Mutating a nanobody against a DUF2764 protein

The target is a DUF2764 domain-containing protein from an Omnitrophica bacterium, possibly a single domain of it: MDKYYYFVAQLPALEFGQNTYITREYFLSQAQTWLGRRDFSLLLEADINNFSFGETKKALKEYREFEFNLRKGISLLRKPAGHAASEGKTDFLKQVVTQGSPLDIEKRLLEIRWKFIEEKEAGHYFDLEFLILYFLKLQILEVLFTFNKEKGTVVFDKFCEISIGVNI

The starting nanobody, numbered sequentially along its chain, is: EVQLVESGGGLVQPGGSLRLSCAASGYTSSIIAMGWYRQAPGKGREFVAAIISPRFTAYADSVKGRFTISRDNSKNTVYLQMNSLRAEDTAVYYCAAATSRSLLGVYWGQGTQVTVSS

In silico complex, binder last:
Amino acid sequence: MDKYYYFVAQLPALEFGQNTYITREYFLSQAQTWLGRRDFSLLLEADINNFSFGETKKALKEYREFEFNLRKGISLLRKPAGHAASEGKTDFLKQVVTQGSPLDIEKRLLEIRWKFIEEKEAGHYFDLEFLILYFLKLQILEVLFTFNKEKGTVVFDKFCEISIGVNI
Amino acid sequence: EVQLVESGGGLVQPGGSLRLSCAASGYTSSIIAMGWYRQAPGKGREFVAAIISPRFTAYADSVKGRFTISRDNSKNTVYLQMNSLRAEDTAVYYCAAATSRSLLGVYWGQGTQVTVSS
């Protein structure tokens, strides 16, 4: 239910590709003071890179299923033969994941995740589900700004290793 | 469910321009990406262009530099500006949308005919 009105009202709106003054550390420190122990534990389970199936809140379960299906779709694009059952469907995703630099591809995949999260925000305004979705978006922004600021080979190589394995 | 309606097709001379529009309706909040495909007589359907956001567009090699995909930020409408048209661009152009509920699923419009002929 909508039990986190005051906390949510203090949070800045997040926009894909826009810098934000709120950090993961600040967000979690505030969440720890507003949320009960169980809700905070559930919030901490939110991770854009985790698609494990398990018991959790509906919003996070839906995100994990989406992430699994996204990775499955990318994996199907790597198959050399016999992959034709969803030709029109896989063709669209193929164009998204095969054009441009590895960095361009990673940014597009992050934006696809962002759009999914925005859809799931519908009906969640001041509840734990909203905070879970908010935290996932904050993590997406962290990744985007790591790409822009650090150009750090280690971080970039890790993301490219996960995603580039689809199309080399 | 999502419905897509194309418009803007027609007859044009080589070197001419056309602007296609695709209006989405229904459960449009689920749309992650929109794009255009085309099908010439006797050929398979081919990818033309896609847009996730103004920042992220993709084009088939055959149309790069001549076609521009864009979206209306206030509506679920995408446009395909086609310049320097050639006879080989003659096809039925289909609007396509991918949704969060089926990343491998594509919703199709009815198609609009583009004919490039003297």
């Amino acid at each position: 239910m909508d039990k986190y009105y005051y906390f949510v009202a203090q949070l800045p709106a997040l926009e894909f590709g826009q810098n934000t003054y709120i950090t993961r550390e600040y967000f979690l420190s505030q969440a720890q003071t507003w949320l009960g122990r169980r809700d905070f534990s559930l919030l901490l389970e939110a991770d854009i890179n985790n698609f494990s199936f398990g018991e959790t809140k509906k919003a996070l379960k839906e995100y994990r299923e989406f992430e699994f299906n996204l990775r499955k779709g990318i994996s199907l694009l790597r198959k050399p033969a016999g992959h034709a059952a969803s030709e029109g469907k896989t063709d669209f995703l193929k164009q998204v994941v095969t054009q441009g630099s590895p960095l361009d591809i990673e940014k597009r995949l992050l934006e696809i995740r962002w759009k999914f999260i925005e859809e799931k925000e519908a009906g969640h305004y001041f509840d734990l589900e909203f905070l879970i979705l908010y935290f996932l978006k904050l993590q997406i922004l962290e990744v985007l700004f790591t790409f822009n600021k650090e150009k750090g080979t280690v971080v970039f190589d890790k993301f490219c290793e996960i995603s580039i394995g689809v199309n080399i | 469910e999502v419905q897509l309606v194309e418009s803007g097709g027609g007859l044009v001379q080589p070197g001419g321009s056309l602007r296609l529009s695709c209006a989405a309706s229904g459960y449009t909040s689920s749309i992650i990406a929109m794009g255009w495909y085309r099908q010439a007589p006797g050929k398979g359907r081919e990818f033309v262009a896609a847009i996730i956001s103004p920042r992220f567009t993709a084009y088939a090699d055959s149309v790069k530099g001549r076609f521009t995909i864009s979206r209306d930020n206030s509506k679920n409408t995408v446009y395909l500006q086609m310049n320097s048209l050639r006879a080989e661009d003659t096809a039925v152009y289909y609007c396509a949308a991918a949704t969060s509920r089926s990343l491998l699923g594509v919703y199709w419009g009815q198609g609009t005919q583009v004919t490039v002929s003297s």

All structures and binding outcomes here are computed predictions, and none has been measured.

How does the starting design respond to p.Ser100Arg + p.Leu104Met, both in CDR3?

Result: It underperforms in silico, with no reliable pose. Ser100 lies against the target's Phe116 and hydrogen-bonds to its Glu119, while Leu104 only grazes the surface. Arginine may be too bulky here, but either mutation could be responsible.

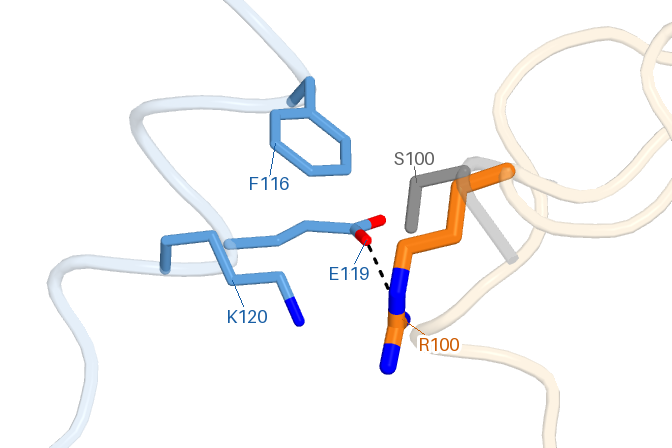
Close-up of p.Ser100Arg near the target's Phe116, Glu119 and Lys120, with the old side chain gray, the new one orange and target residues blue. The close-ups each come from a single predicted structure, whose polar contacts are dashed; the text counts only contacts that most of the models share.

What follows from p.Gly35His in CDR1 + p.Leu104Gly?

Result: The modelled interaction gets weaker, and the pose is uncertain. Gly35 just brushes the target's Phe92, so histidine might crowd that ring. Glycine at 104 could also loosen the loop.

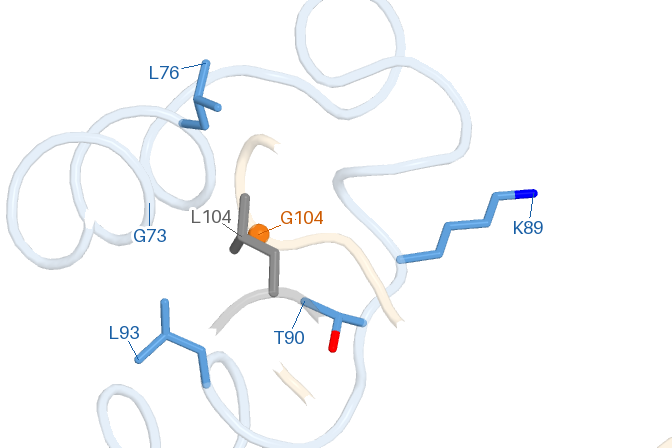
p.Leu104Gly beside the target's Gly73, Leu76, Lys89, Thr90 and Leu93.

What does the CDR3 pair p.Leu104Asp + p.Val106Ile do?

Result: The variant is less likely to bind, by the model, and has no dependable placement. Val106 rests on the target's Phe92, where isoleucine adds bulk. Aspartate may be unwelcome near the target's Leu76 and Leu93.

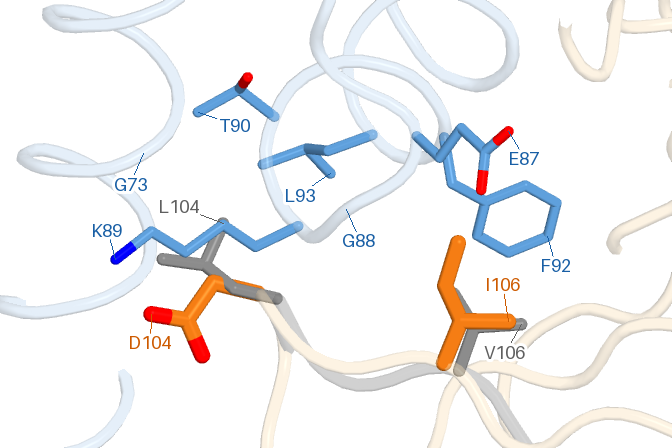
p.Leu104Asp + p.Val106Ile around the target's Lys89, Thr90, Phe92 and Leu93.

And p.Ala58Gly in CDR2 + p.Val106Ile?

Result: This pair underperforms in silico, with no convincing pose. Glycine removes the methyl group that meets the target's Gln99. Ile106 appears in both this setback and the previous one, but is never tested alone.

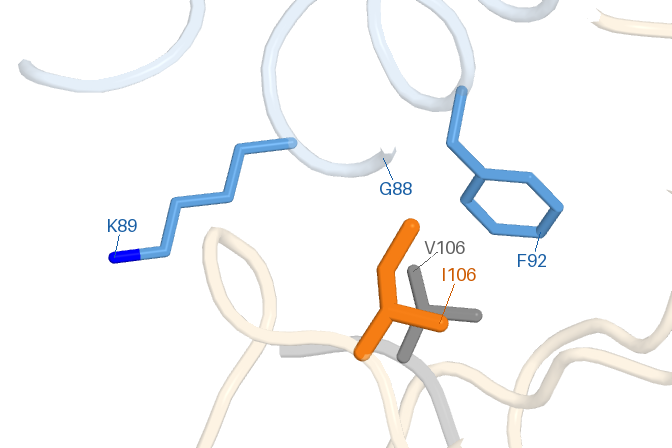
p.Val106Ile near the target's Gly88, Lys89 and Phe92.

How does p.Leu103Tyr + p.Leu104Met fare in CDR3?

Result: Predicted binding weakens, and the complex is poorly defined. Leu103 makes a hydrophobic contact with the target's Phe66 and Leu70, which a larger, polar-tipped ring may not reproduce. Met104 could share the blame.

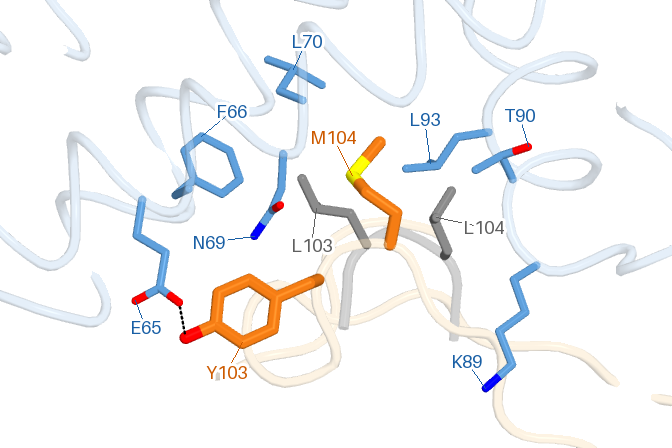
p.Leu103Tyr + p.Leu104Met by the target's Phe66, Asn69, Leu70 and Leu93.

What happens with p.Ile52Pro in CDR2 + p.Leu104Gly?

Result: The modelled interaction gets weaker, leaving no trustworthy pose. Ile52 nestles against the target's Val96, Arg108, Glu111, Ile112 and Lys115, with a backbone hydrogen bond to Lys115. Proline shortens that reach and constrains the backbone, a plausible cost, though Gly104 clouds the comparison.

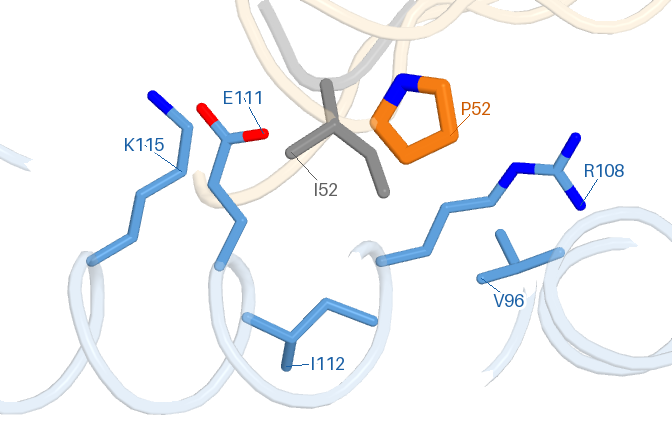
p.Ile52Pro laid onto the earlier pose, with the target's Val96, Arg108, Glu111, Ile112 and Lys115.

Where does p.Ala58Leu + p.Leu104Tyr lead?

Result: It performs about the same in silico, so the starting design remains the incumbent. Leu58 reaches the target's Gln95 as well as Gln99, while Tyr104 stays peripheral. The binder's Pro54 gains contact with the target's Glu111, but Ile52 and Ser53 lose theirs. Gains and losses seem to cancel.

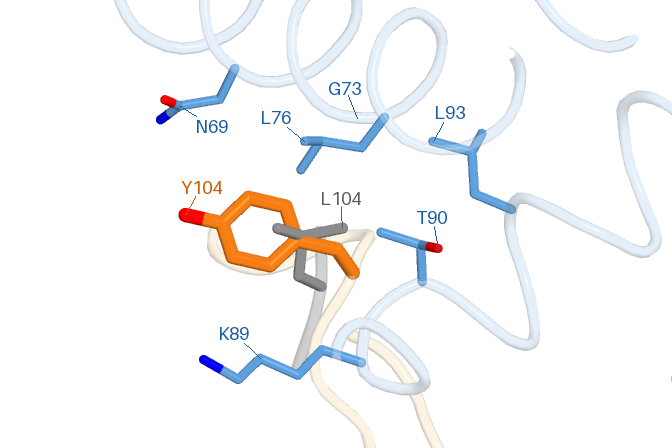
p.Leu104Tyr near the target's Leu76, Lys89, Thr90 and Leu93.

What does p.Leu103Ile do by itself?

Result: It makes binding less likely, by the model, and the pose becomes unreliable. Isoleucine is just as hydrophobic but branches closer to the backbone, suggesting that shape matters against the target's Phe66 and Leu70 in this arrangement.

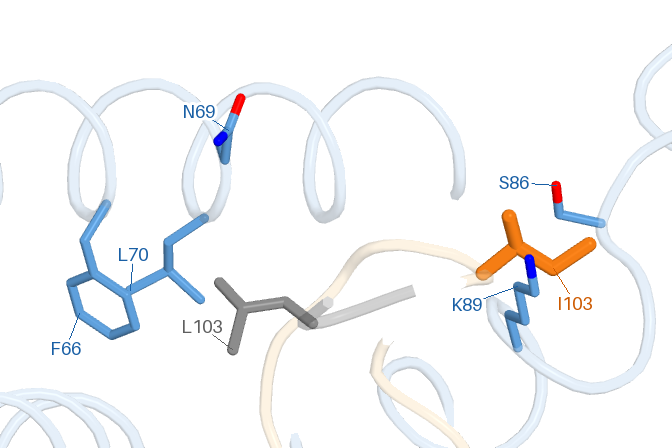
p.Leu103Ile superimposed on the earlier pose, beside the target's Phe66, Asn69 and Leu70.

What about p.Leu103Lys?

Result: Lysine underperforms in silico and yields no settled pose. A flexible, charged chain is probably a poor substitute for leucine on that same hydrophobic patch.

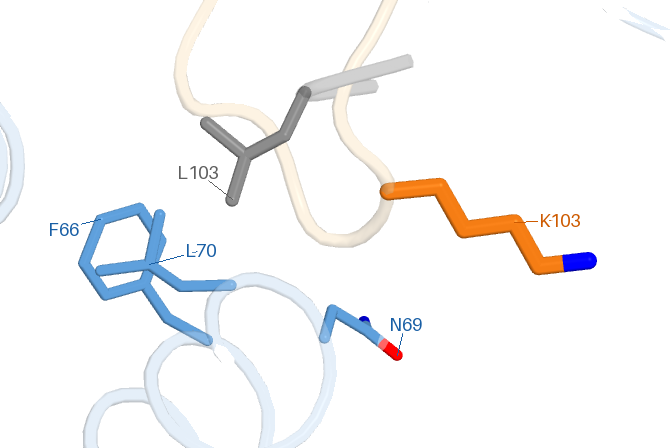
p.Leu103Lys laid onto the earlier pose, facing the target's Phe66, Asn69 and Leu70.

How does p.Ala33Gly in CDR1 fare?

Result: The modelled interaction gets stronger, and this becomes the incumbent. Without its methyl group, position 33 hardly meets the target's Phe92, but the binder's Ile52 now leans on that ring, giving up the target's Glu111 and Ile112. The binder's Pro54 contacts Glu111, and Arg55 forms a salt bridge with it. The freed space apparently lets CDR2 settle differently.

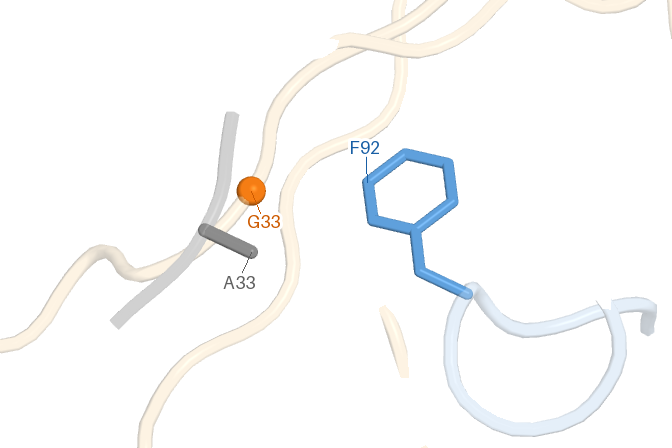
p.Ala33Gly next to the target's Phe92.

With Gly33 in place, what does p.Leu103Arg do?

Result: The design is far less likely to bind, by the model, and has no credible pose. Like the earlier replacements, arginine presumably fails to match leucine's fit on the target's hydrophobic patch.

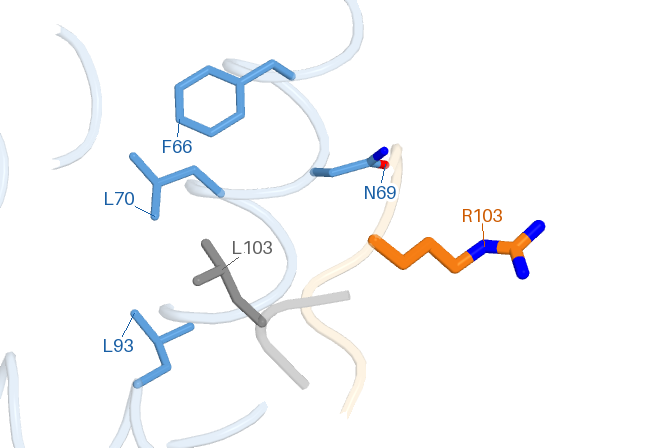
p.Leu103Arg overlaid on the earlier pose, with the target's Phe66, Asn69, Leu70 and Leu93.

What comes of p.Ala98Glu + p.Ser102Phe in CDR3?

Result: The pair outperforms the incumbent in silico and is carried forward. Glu98 keeps alanine's contact with the target's Phe92 and adds a hydrogen bond to its Thr90. Where Ser102 had no lasting contact, Phe102 covers the target's Phe66, Asn69, Leu70 and Ile112, a largely hydrophobic surface suited to a ring. The pose shifts: framework Tyr37 bonds to the target's Asp91, and the binder's Ser100 loses its bond to Glu119. Either mutation, or both, may drive the gain.

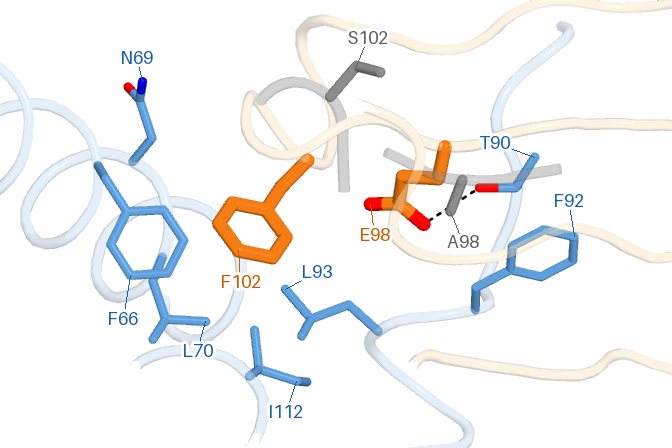
p.Ala98Glu + p.Ser102Phe among the target's Phe66, Leu70, Thr90, Phe92 and Ile112.

How does p.Ser53Val in CDR2 + p.Val106Ser compare?

Result: Predicted binding strengthens, making this the incumbent. Val53 presses on the target's Lys115, which serine only skimmed. Val106 simply rested on the target's Thr90, whereas Ser106 hydrogen-bonds to its side chain and backbone. The binder's Glu98 and Leu103 also gain backbone bonds to the target's Phe92 and Lys89, respectively. Polar groups seem to suit this target loop, though Val53 may contribute too.

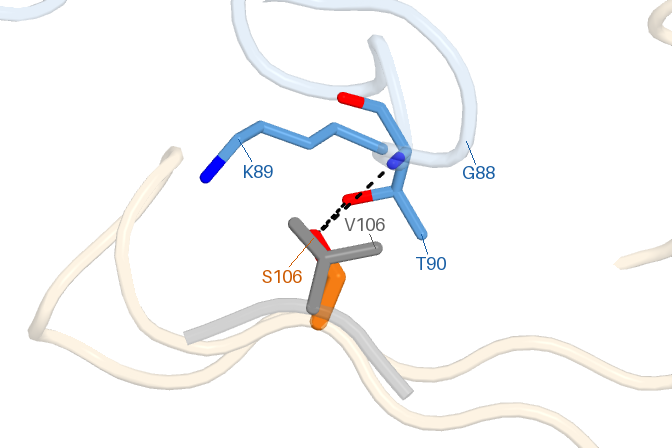
p.Val106Ser against the target's Gly88, Lys89 and Thr90.

What is the effect of p.Ser30Gly in CDR1 + p.Leu103Ile?

Result: The modelled interaction is essentially unchanged, and the incumbent stays. Gly30 makes a backbone hydrogen bond to the target's Glu119, which serine merely approached. Leu103 now lies against the target's Gly73 and Leu76, and isoleucine loses that packing but keeps the backbone bond to Lys89. Its new surroundings may be more forgiving, or Gly30 may compensate.

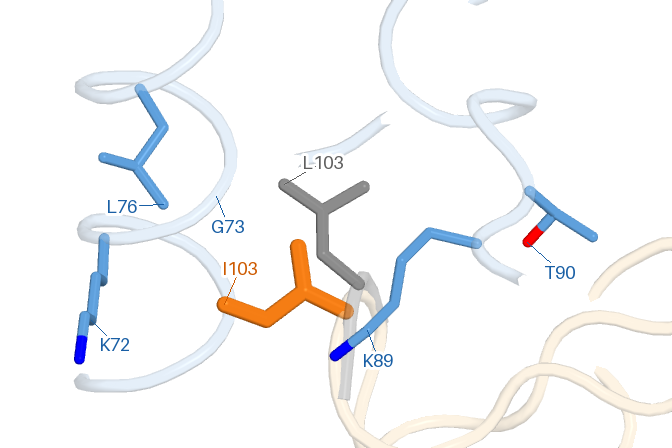
p.Leu103Ile near the target's Lys72, Gly73, Leu76 and Lys89.

And p.Met34Glu in CDR1 + p.Leu103His?

Result: This variant is more likely to bind, by the model, and takes over as incumbent. His103 keeps the Lys89 backbone bond and the Leu76 contact on the target, exchanging Gly73 for Lys72. A polar ring may suit this mixed surface. Position 34 only grazes the target's Phe92 before and after, so contacts leave its role unexplained. The binder's Ser30 gains a hydrogen bond to the target's Glu119.

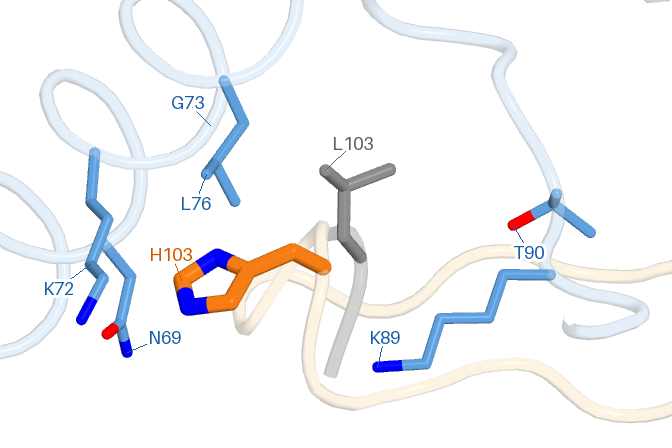
p.Leu103His beside the target's Lys72, Gly73, Leu76 and Lys89.

What does p.Glu98Arg do?

Result: The modelled interaction gets much weaker, with no reliable pose, and the mutation is dropped. Glu98 hydrogen-bonds to the target's Thr90 and the backbone of its Phe92 and Leu93. A carboxylate can accept bonds from backbone amides at the start of a helix; longer, positively charged arginine cannot, which likely explains the loss.

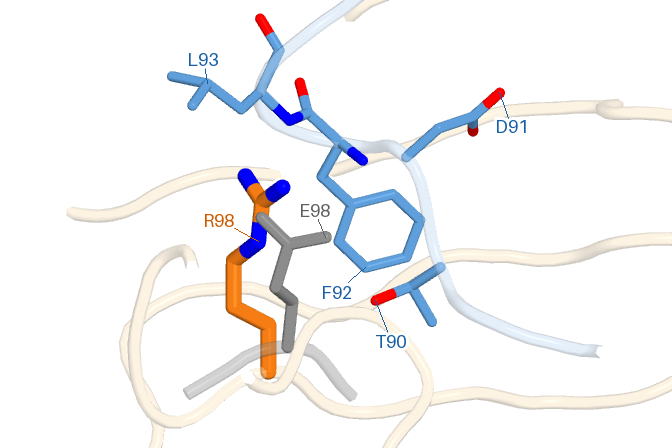
p.Glu98Arg laid onto the earlier pose, near the target's Thr90, Asp91, Phe92 and Leu93.

The best design carries p.Ala33Gly + p.Met34Glu + p.Ser53Val + p.Ala98Glu + p.Ser102Phe + p.Leu103His + p.Val106Ser. It far outperforms the start in silico and has a confidently predicted interface.

Its sequence is: EVQLVESGGGLVQPGGSLRLSCAASGYTSSIIGEGWYRQAPGKGREFVAAIIVPRFTAYADSVKGRFTISRDNSKNTVYLQMNSLRAEDTAVYYCAAETSRFHLGSYWGQGTQVTVSS

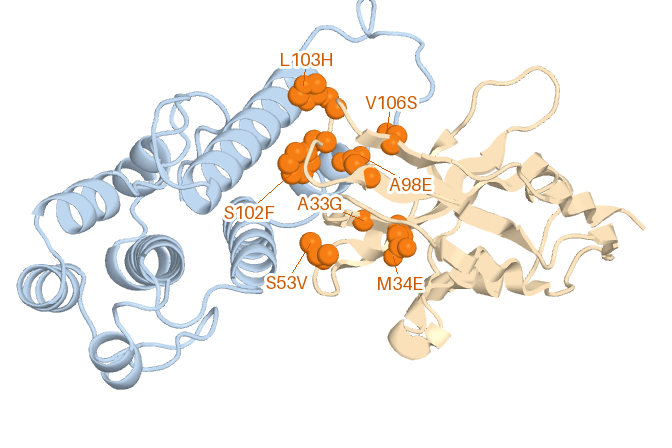
The whole final complex, with the target pale blue, the binder pale orange and side chains that differ from the start as orange spheres.

What does this target want from a binder? The predictions favor enclosing its Phe92 with the binder's Tyr37, Phe47, Ala50 and Ile52, with glycine leaving room at 33. They favor an aromatic ring at binder position 102 against the target's Phe66, Leu70 and Leu93, and compact nonpolar residues at 53 and 54 along its Lys115. Around the target's loop from Gly88 to Asp91, they favor hydrogen-bonding partners: Glu98, Ser106, Tyr37, Trp108 and the backbone of His103. Several of these preferences rest on paired mutations.

The clearest things to avoid in the binder are arginine at 98 and, in the earlier pose, lysine, arginine or isoleucine at 103. Arg100, His35, Pro52 and Ile106 are suspect but were never isolated.